The target is a DUF4920 domain-containing protein.

Target sequence: MRITLLLPLCLFLVTGCHHAPRNVLGKPPRGPQYSILSIKAGTTPPQVCLRGVMIEKCPVAGCWFRLRDSTGVIKVDTKAAGFVVVNVPVQQTLTVAGKVALDGDDVVIQASGIRY

Starting nanobody, numbered sequentially along the chain: QVQLVETGGGLVQPGGSLRLSCTASGFLVSIRSMTWYRQAPGKQRELVAVIMSRGSSPNYTDSVRGRFTISRDNTKNMVYLQMNSLKPEDTAVYYCNVNRHKSWGQGTQVTVSS

Modelled complex:
Amino acid sequence: MRITLLLPLCLFLVTGCHHAPRNVLGKPPRGPQYSILSIKAGTTPPQVCLRGVMIEKCPVAGCWFRLRDSTGVIKVDTKAAGFVVVNVPVQQTLTVAGKVALDGDDVVIQASGIRY
Amino acid sequence: QVQLVETGGGLVQPGGSLRLSCTASGFLVSIRSMTWYRQAPGKQRELVAVIMSRGSSPNYTDSVRGRFTISRDNTKNMVYLQMNSLKPEDTAVYYCNVNRHKSWGQGTQVTVSS
């Protein structure tokens, strides 16, 4: 009786632990998700989350990638966060958190972290 | 003072095409991101498309991707929305705007109806 009552609670906590570092790089993404369209239109907060498919990445160092959602494509830069995406396969769906920034005339995401 | 004038709306049958124009004054479209919005009766204004000041491919809301094309003519200081394969769901007042500008033009009515 008492064992079964505690086991469900412990299993809930243990389930959370097995996801941690394998599928997260940098800081775990948190917060509401925005479309690439809204980010490029300048209608979002400066810190955003977004979800999409990695369609292209830097072939050398993995310090940037391109993310596609249903509204378009955006470049994601990982240099400032200190992680690379060499081991994340193209076509992977992932969630990105980061800061909206300008790279010349382009709007880019300076990533703080990803989850895949 | 920023002014935006939308033209080119009208009544069209489903499957038809329209080209909307946005004439800008008080700023250069060549150095600003430009947007198209629309507002259907009883709905909130929604983003349709954005074109960045340089280089990048435009972005579109999902429901218009593949049917609408945003473009600009920097020499005329104009922005366009080419609308193809129009559907009744595209019926709305269309507005252009520039990033962070709070005022709206009169808009141009697009009605897609049999």
């Amino acid at each position: 009786m008492r064992i079964t009552l505690l086991l469900p609670l412990c299993l809930f906590l243990v389930t959370g632990c097995h996801h941690a570092p394998r599928n997260v790089l940098g800081k775990p993404p948190r917060g509401p998700q925005y479309s690439i369209l809204s980010i490029k239109a300048g209608t979002t907060p400066p810190q955003v989350c977004l979800r999409g498919v990695m369609i292209e990445k830097c072939p050398v160092a993995g310090c940037w990638f391109r993310l596609r959602d249903s509204t378009g494509v955006i470049k994601v830069d990982t240099k400032a966060a200190g992680f690379v995406v060499v081991n994340v396969p193209v076509q992977q769906t992932l969630t990105v958190a980061g800061k909206v920034a300008l790279d010349g005339d382009d709007v880019v995401i300076q990533a703080s972290g990803i989850r895949y | 003072q920023v002014q935006l004038v939308e033209t080119g709306g009208g009544l069209v049958q489903p499957g038809g095409s329209l080209r909307l124009s946005c004439t800008a004054s008080g700023f250069l479209v060549s150095i600003r991101s430009m947007t198209w919005y629309r507002q259907a009766p009883g709905k909130q204004r929604e983003l349709v498309a954005v074109i960045m000041s340089r280089g990048s491919s435009p972005n579109y809301t999902d429901s218009v991707r593949g049917r609408f094309t945003i473009s600009r003519d920097n020499t005329k200081n104009m922005v366009y929305l080419q609308m193809n394969s129009l559907k009744p769901e595209d019926t709305a007042v269309y507005y252009c705007n520039v990033n962070r500008h709070k005022s709206w033009g009169q808009g141009t009515q697009v009605t897609v109806s049999s």

All structures and binding effects here are computed predictions, not experimental measurements.

Problem 1. In the binder's CDR1, T35 rests against target A41. What does T35L do?

Solution. Predicted affinity is lower, and the variant has no reliable bound pose. Leucine adds bulk and removes a hydroxyl, but no contacts are available to show why that fares poorly in this design.

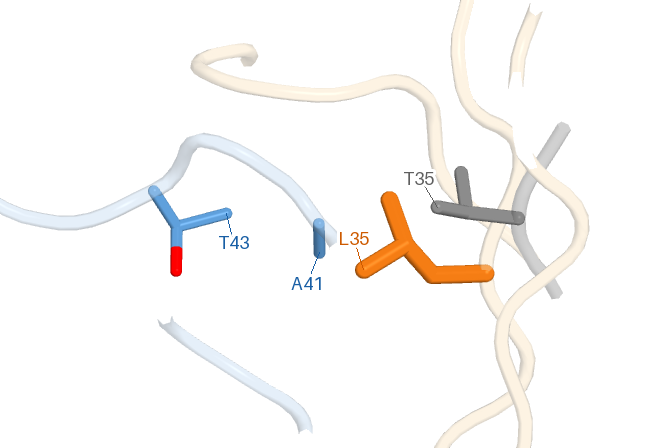
T35L beside target A41 and T43, with the old side chain gray, the new one orange and target residues blue. Each close-up shows one of several predicted models, with close polar atoms joined by dashes; the description keeps to bonds found in a majority of the models.

Problem 2. In CDR2, M52 lies against target K40 and V107, and S53 grazes target D105. R100 in CDR3 has no steady partner. How does M52T/S53P/R100L fare?

Solution. It is expected to hurt binding, and its placement is uncertain. Threonine may lack methionine's reach, or proline may strain the loop, but the effects cannot be separated.

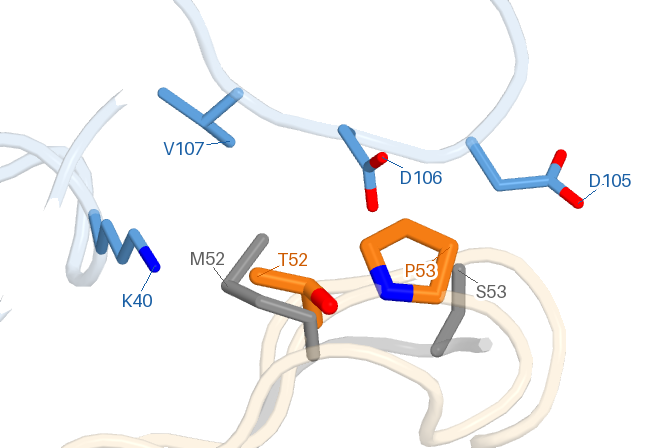
M52T and S53P with target K40, D105, D106 and V107.

Problem 3. Binder R54 in CDR2 forms a salt bridge with target D105, which S53 brushes, while T35 meets target A41. What follows from T35H/S53E/R54Y?

Solution. These swaps are predicted to impair binding, and no dependable pose emerges. Removing a positive charge and adding a negative one near an aspartate is a plausible cause, though H35 may contribute.

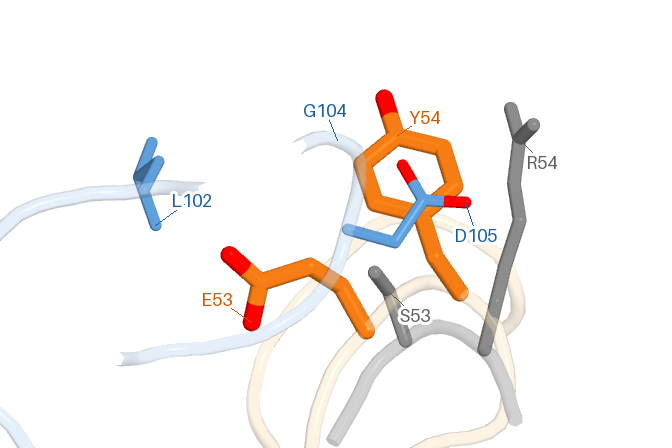
R54Y and S53E overlaid on the earlier pose, near target L102, G104 and D105.

Problem 4. Binder S53 makes only glancing contact with target D105. What about S53R alone?

Solution. Predicted affinity is higher, and this variant becomes the baseline. R53 forms a salt bridge with D105, as suits a long, positive side chain. That apparently outweighs three lost contacts: binder T35 with target A41, binder M52 with target V107, and binder Y60's backbone hydrogen bond with target T71.

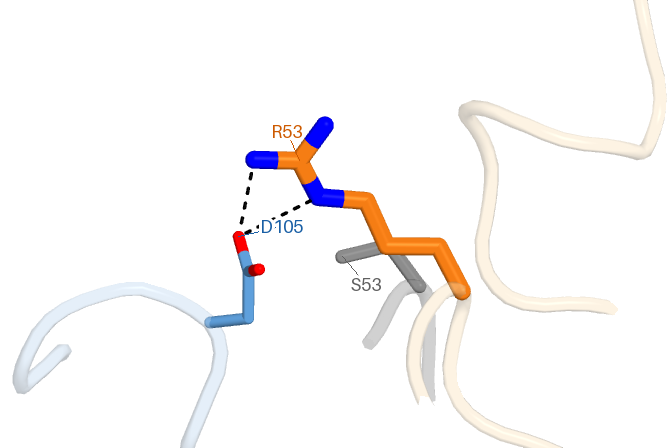
S53R with target D105.

Problem 5. In CDR2, V50 sits against L37 and A41 of the target's helix, and S56 skims target D106. How does V50I/S56P compare?

Solution. Predicted affinity is far lower, with no trustworthy pose. Isoleucine could crowd the helix, or proline could distort CDR2.

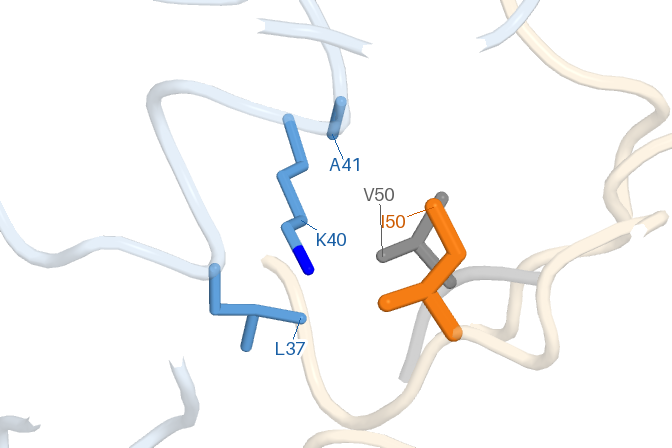
V50I with target L37, K40 and A41.

Problem 6. Binder V50 contacts target L37 and A41, R53 pairs with target D105, and R100 now hydrogen-bonds to the backbone of target G42. What does V50W/R53Y/R100S do?

Solution. It is expected to hurt greatly, and the binder cannot be placed reliably. Tryptophan may be too large for valine's space, while the other swaps remove two arginines that made polar contacts.

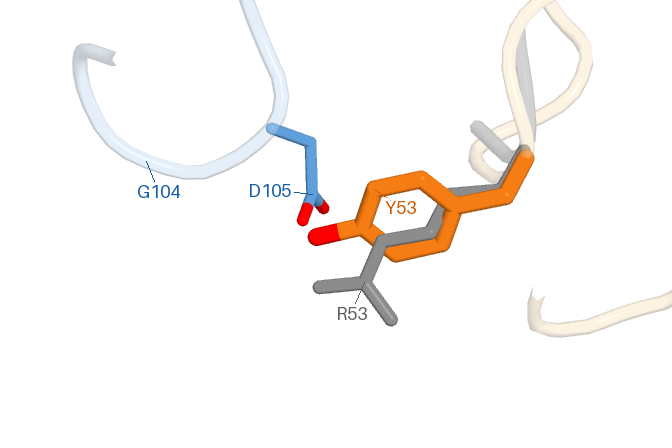
R53Y overlaid on the earlier pose, near target G104 and D105.

Problem 7. N59 in CDR2 nestles against target L37 and K40 and hydrogen-bonds to the backbone of target T71. What is the effect of N59H?

Solution. The swap is predicted to impair binding severely, leaving no credible pose. In this baseline, the larger ring probably cannot reproduce asparagine's fit and hydrogen bond.

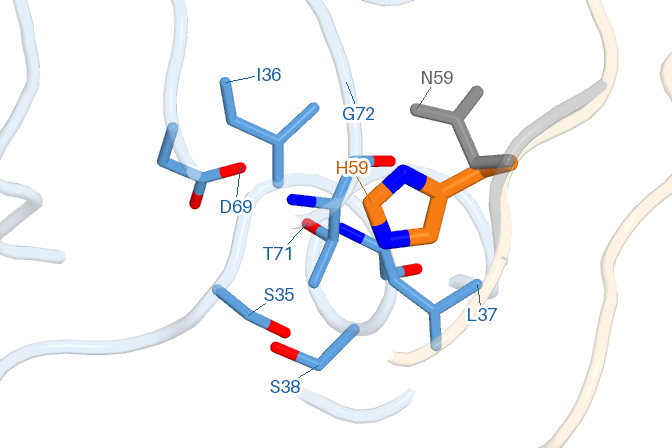
N59H overlaid on the earlier pose, near target L37, S38, D69 and T71.

Problem 8. Binder N59 links the target's helix to its T71 loop. How does N59V fare?

Solution. Predicted affinity is much lower, and the pose is unresolved. Valine's branched, nonpolar side chain cannot hydrogen-bond to T71, which may account for part of the loss.

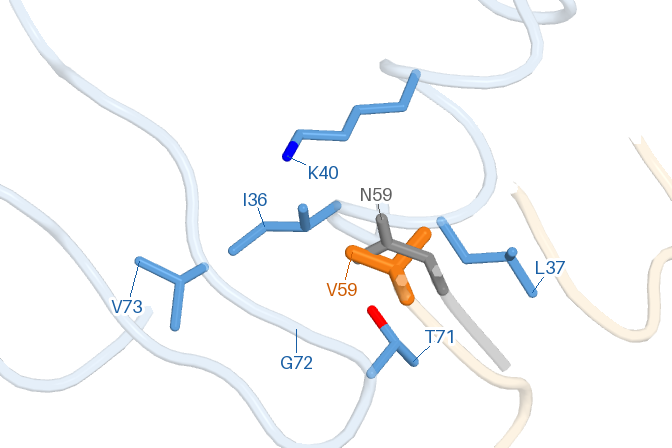
N59V with target L37, K40 and T71.

Problem 9. Binder R53 pairs with target D105, and N59 touches target L37, K40 and T71. What happens with R53Y/N59G?

Solution. The pair is expected to hurt. Y53 leans on D105 and hydrogen-bonds to its backbone, while G59 hardly reaches L37 and T71. Binder S57, Y60 and D62 gain hydrogen bonds to target K40, T71 and S70, respectively, though D62 loses its packing there. These gains seemingly fail to replace the salt bridge and asparagine's contacts.

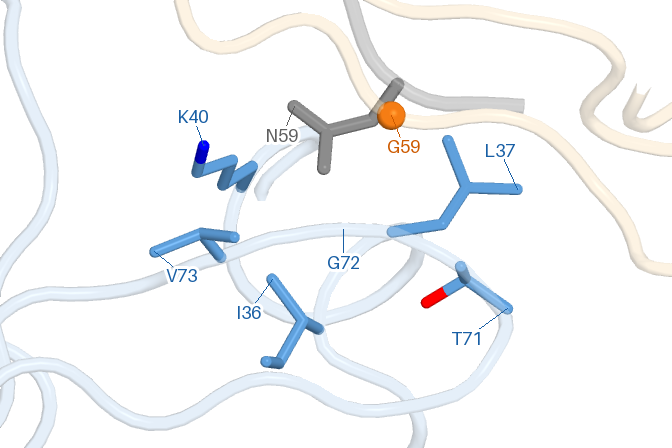
N59G with target L37, K40 and T71.

Problem 10. In the baseline, binder T35 only brushes target A41. What does T35W do?

Solution. Predicted affinity is far lower, without a convincing pose. The space beside the helix is probably too small for an indole ring.

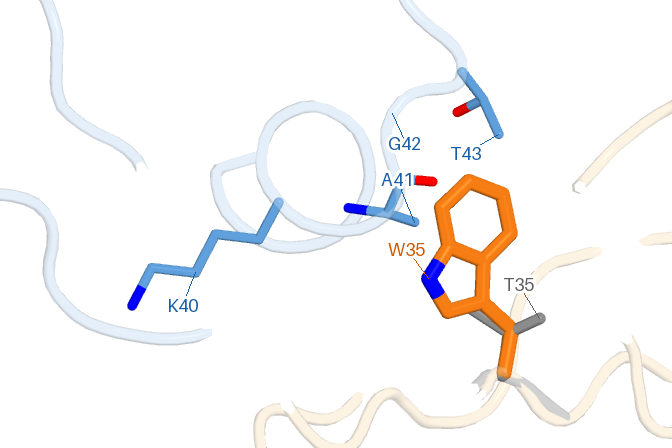
T35W overlaid on the earlier pose, near target K40, A41, G42 and T43.

Problem 11. Binder V50 rests on target L37 and A41, S56 grazes target D106, and R100 bonds to target G42's backbone. How does V50W/S56K/R100Y compare?

Solution. It is predicted to impair binding greatly, and no pose is secure. Both variants containing W50 do badly, which suggests crowding at the helix, although neither isolates that swap.

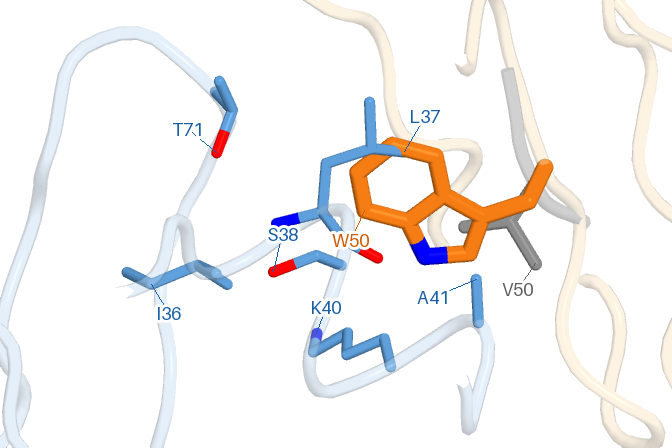
V50W overlaid on the earlier pose, near target L37, S38, K40 and A41.

Problem 12. Binder M52 and N59 both touch target K40, and N59 also reaches target L37 and T71. What follows from M52E/N59I?

Solution. Predicted affinity is much lower, with placement uncertain. Glutamate could in principle pair with K40, but losing methionine's packing and asparagine's hydrogen bond may cost more.

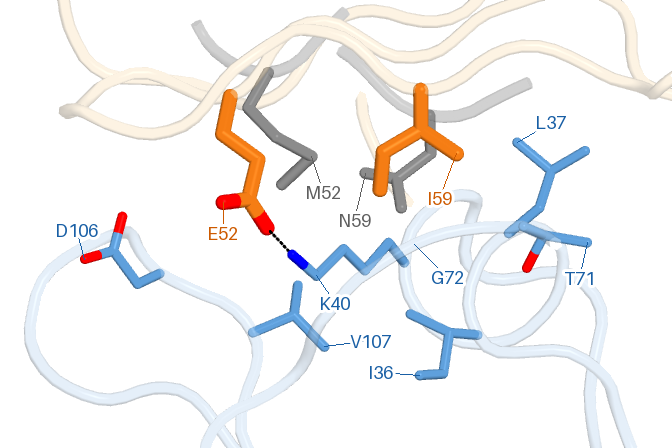
N59I and M52E with target L37, K40, T71, D106 and V107.

Problem 13. Binder R53, N59 and R100 make polar contacts with target D105, T71 and G42, respectively. What about R53Q/N59I/R100F?

Solution. This variant is expected to hurt badly and yields no reliable complex. Glutamine lacks the charge for a salt bridge, and the other two side chains cannot donate hydrogen bonds, so several losses may add up.

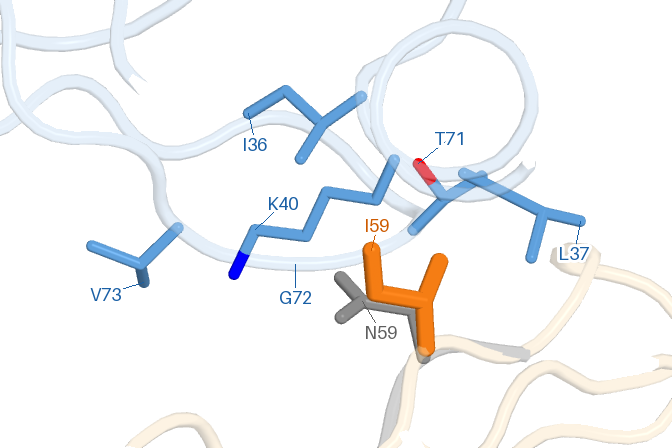
N59I overlaid on the earlier pose, near target L37, K40 and T71.

Problem 14. I31 in CDR1 has no steady target contact, and N99 in CDR3 skims target A41 and G42. What does I31T/N99P do?

Solution. It is predicted to improve binding, so both swaps join S53R in the baseline. P99 settles against A41, T31 has no steady partner, and binder R100 loses its hydrogen bond to G42. Proline may provide a compact nonpolar surface and stiffen CDR3, but its contribution is not isolated.

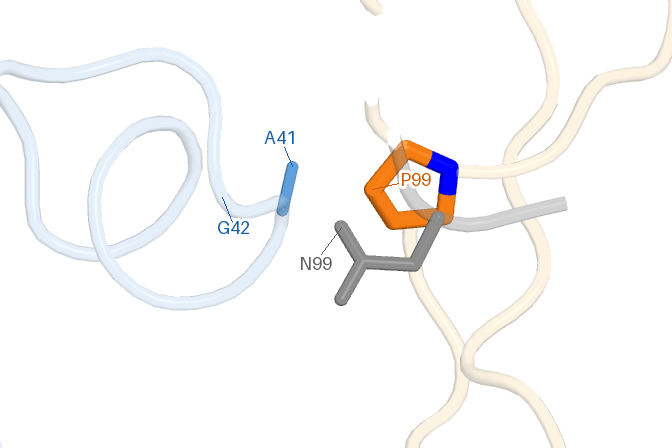
N99P with target A41 and G42.

Problem 15. S33 in CDR1 makes no steady contact. Binder N59 lies against target L37 and K40, hydrogen-bonding to K40 and to target T71's backbone. How does S33N/N59H fare?

Solution. Predicted affinity is higher, and both swaps are kept. N33 hydrogen-bonds to target A41's backbone, and H59 rests on K40. In the framework, T61 gains a hydrogen bond to target S70's backbone and packing against T71, while D62 forms a salt bridge with target R68. Binder L47 and M52 lose their packing with target A41 and K40, respectively, and R53 loses its bridge to target D105.

N59H alone fares very poorly in an earlier baseline. The binder seems to shift here, perhaps because N33, T31 or P99 allows a seating that accommodates histidine.

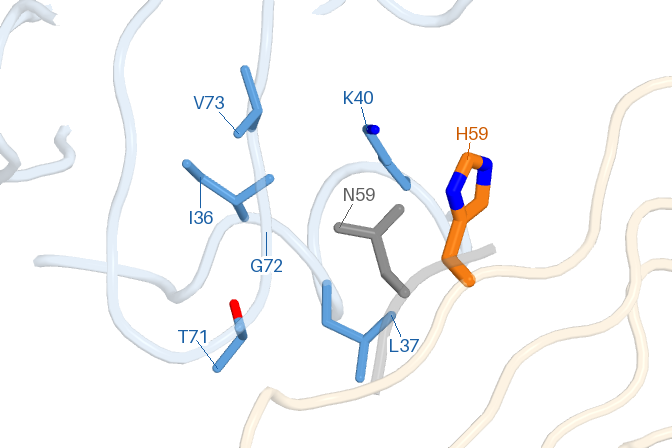
N59H with target L37, K40 and T71.

Problem 16. Binder T35 grazes target A41, while L28 in CDR1 and H101 in CDR3 have no steady partners. What happens with L28P/T35L/H101N?

Solution. The trio is expected to help and enters the baseline. L35 lightly touches target A41 and T43, and P28 and N101 make no steady contacts, so the contacts do not explain the gain. Since T35L alone is unfavorable in the starting design, either its context matters or the other swaps compensate.

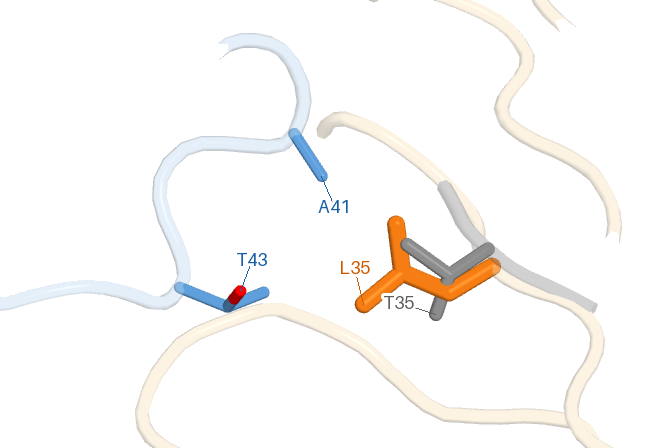
T35L with target A41 and T43.

Problem 17. Binder R100 now lacks a steady target contact. What is the effect of R100F?

Solution. Predicted affinity is essentially unchanged, and the baseline keeps R100. F100 lies against target T43, but this loop contact apparently brings little net benefit.

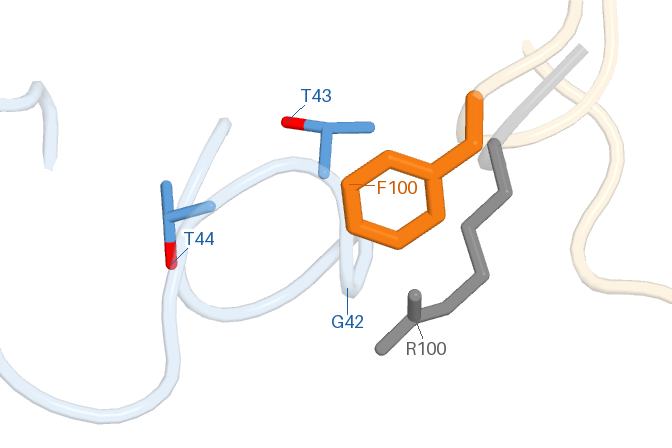
R100F with target G42, T43 and T44.

Problem 18. Binder L35 brushes target A41 and T43, while M52 grazes target K40 and H59 rests against it. How does L35T/M52K/H59N compare?

Solution. Predicted affinity is far lower. The three positions make only faint contacts: T35 with A41, K52 with target K40 and D105, and N59 with target L37 and K40. K52 may be repelled by K40, and restoring asparagine does not restore its former hydrogen bonds, but no single swap can be blamed.

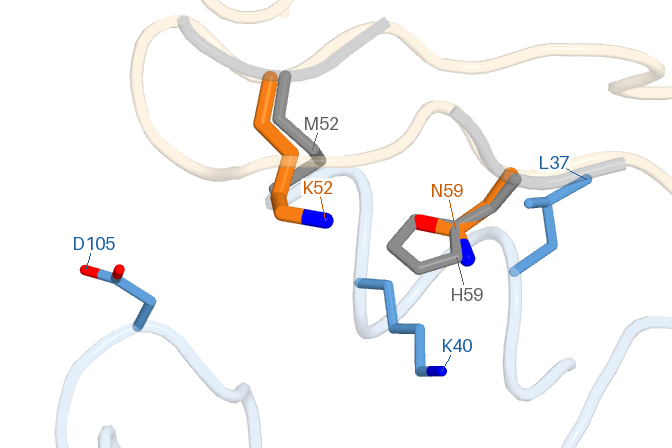
H59N and M52K with target L37, K40 and D105.

The best design is the variant from Problem 16, carrying L28P/I31T/S33N/T35L/S53R/N59H/N99P/H101N. Its predicted affinity is far higher than the starting design's, and its interface is modelled with confidence.

Final sequence: QVQLVETGGGLVQPGGSLRLSCTASGFPVSTRNMLWYRQAPGKQRELVAVIMRRGSSPHYTDSVRGRFTISRDNTKNMVYLQMNSLKPEDTAVYYCNVPRNKSWGQGTQVTVSS

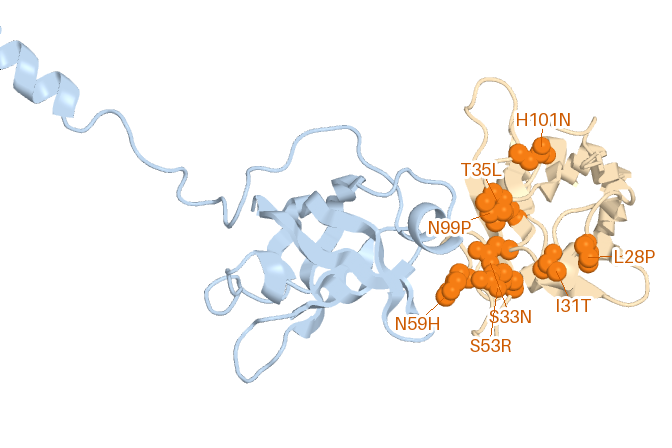
The final complex, with the target pale blue, the binder pale orange and side chains that differ from the start as orange spheres.

The predictions favor a binder that covers the target's L37–A41 helix with modestly sized nonpolar side chains: L47 against target L37 and S38, V50 against target L37 and A41, and P99 against the adjoining G42 and T43. Around that patch, they favor a hydrogen-bonding N33 at target A41's backbone, together with H59 against target K40. Polar framework residues hold the neighboring loop and strand, with T61 on target S70 and T71, and acidic D62 on target S70 and R68, although binder R65 puts a like charge near R68. Arginine at binder position 53 is favored early, but its salt bridge does not persist.

The predictions disfavor tryptophan at binder position 35 and valine at 59. Variants that enlarge V50, replace M52, put proline in CDR2, or place isoleucine or glycine at 59 also lose, though always alongside other swaps. L35 and H59 appear in favored designs only in combination, so each is best judged together with the rest of the binder.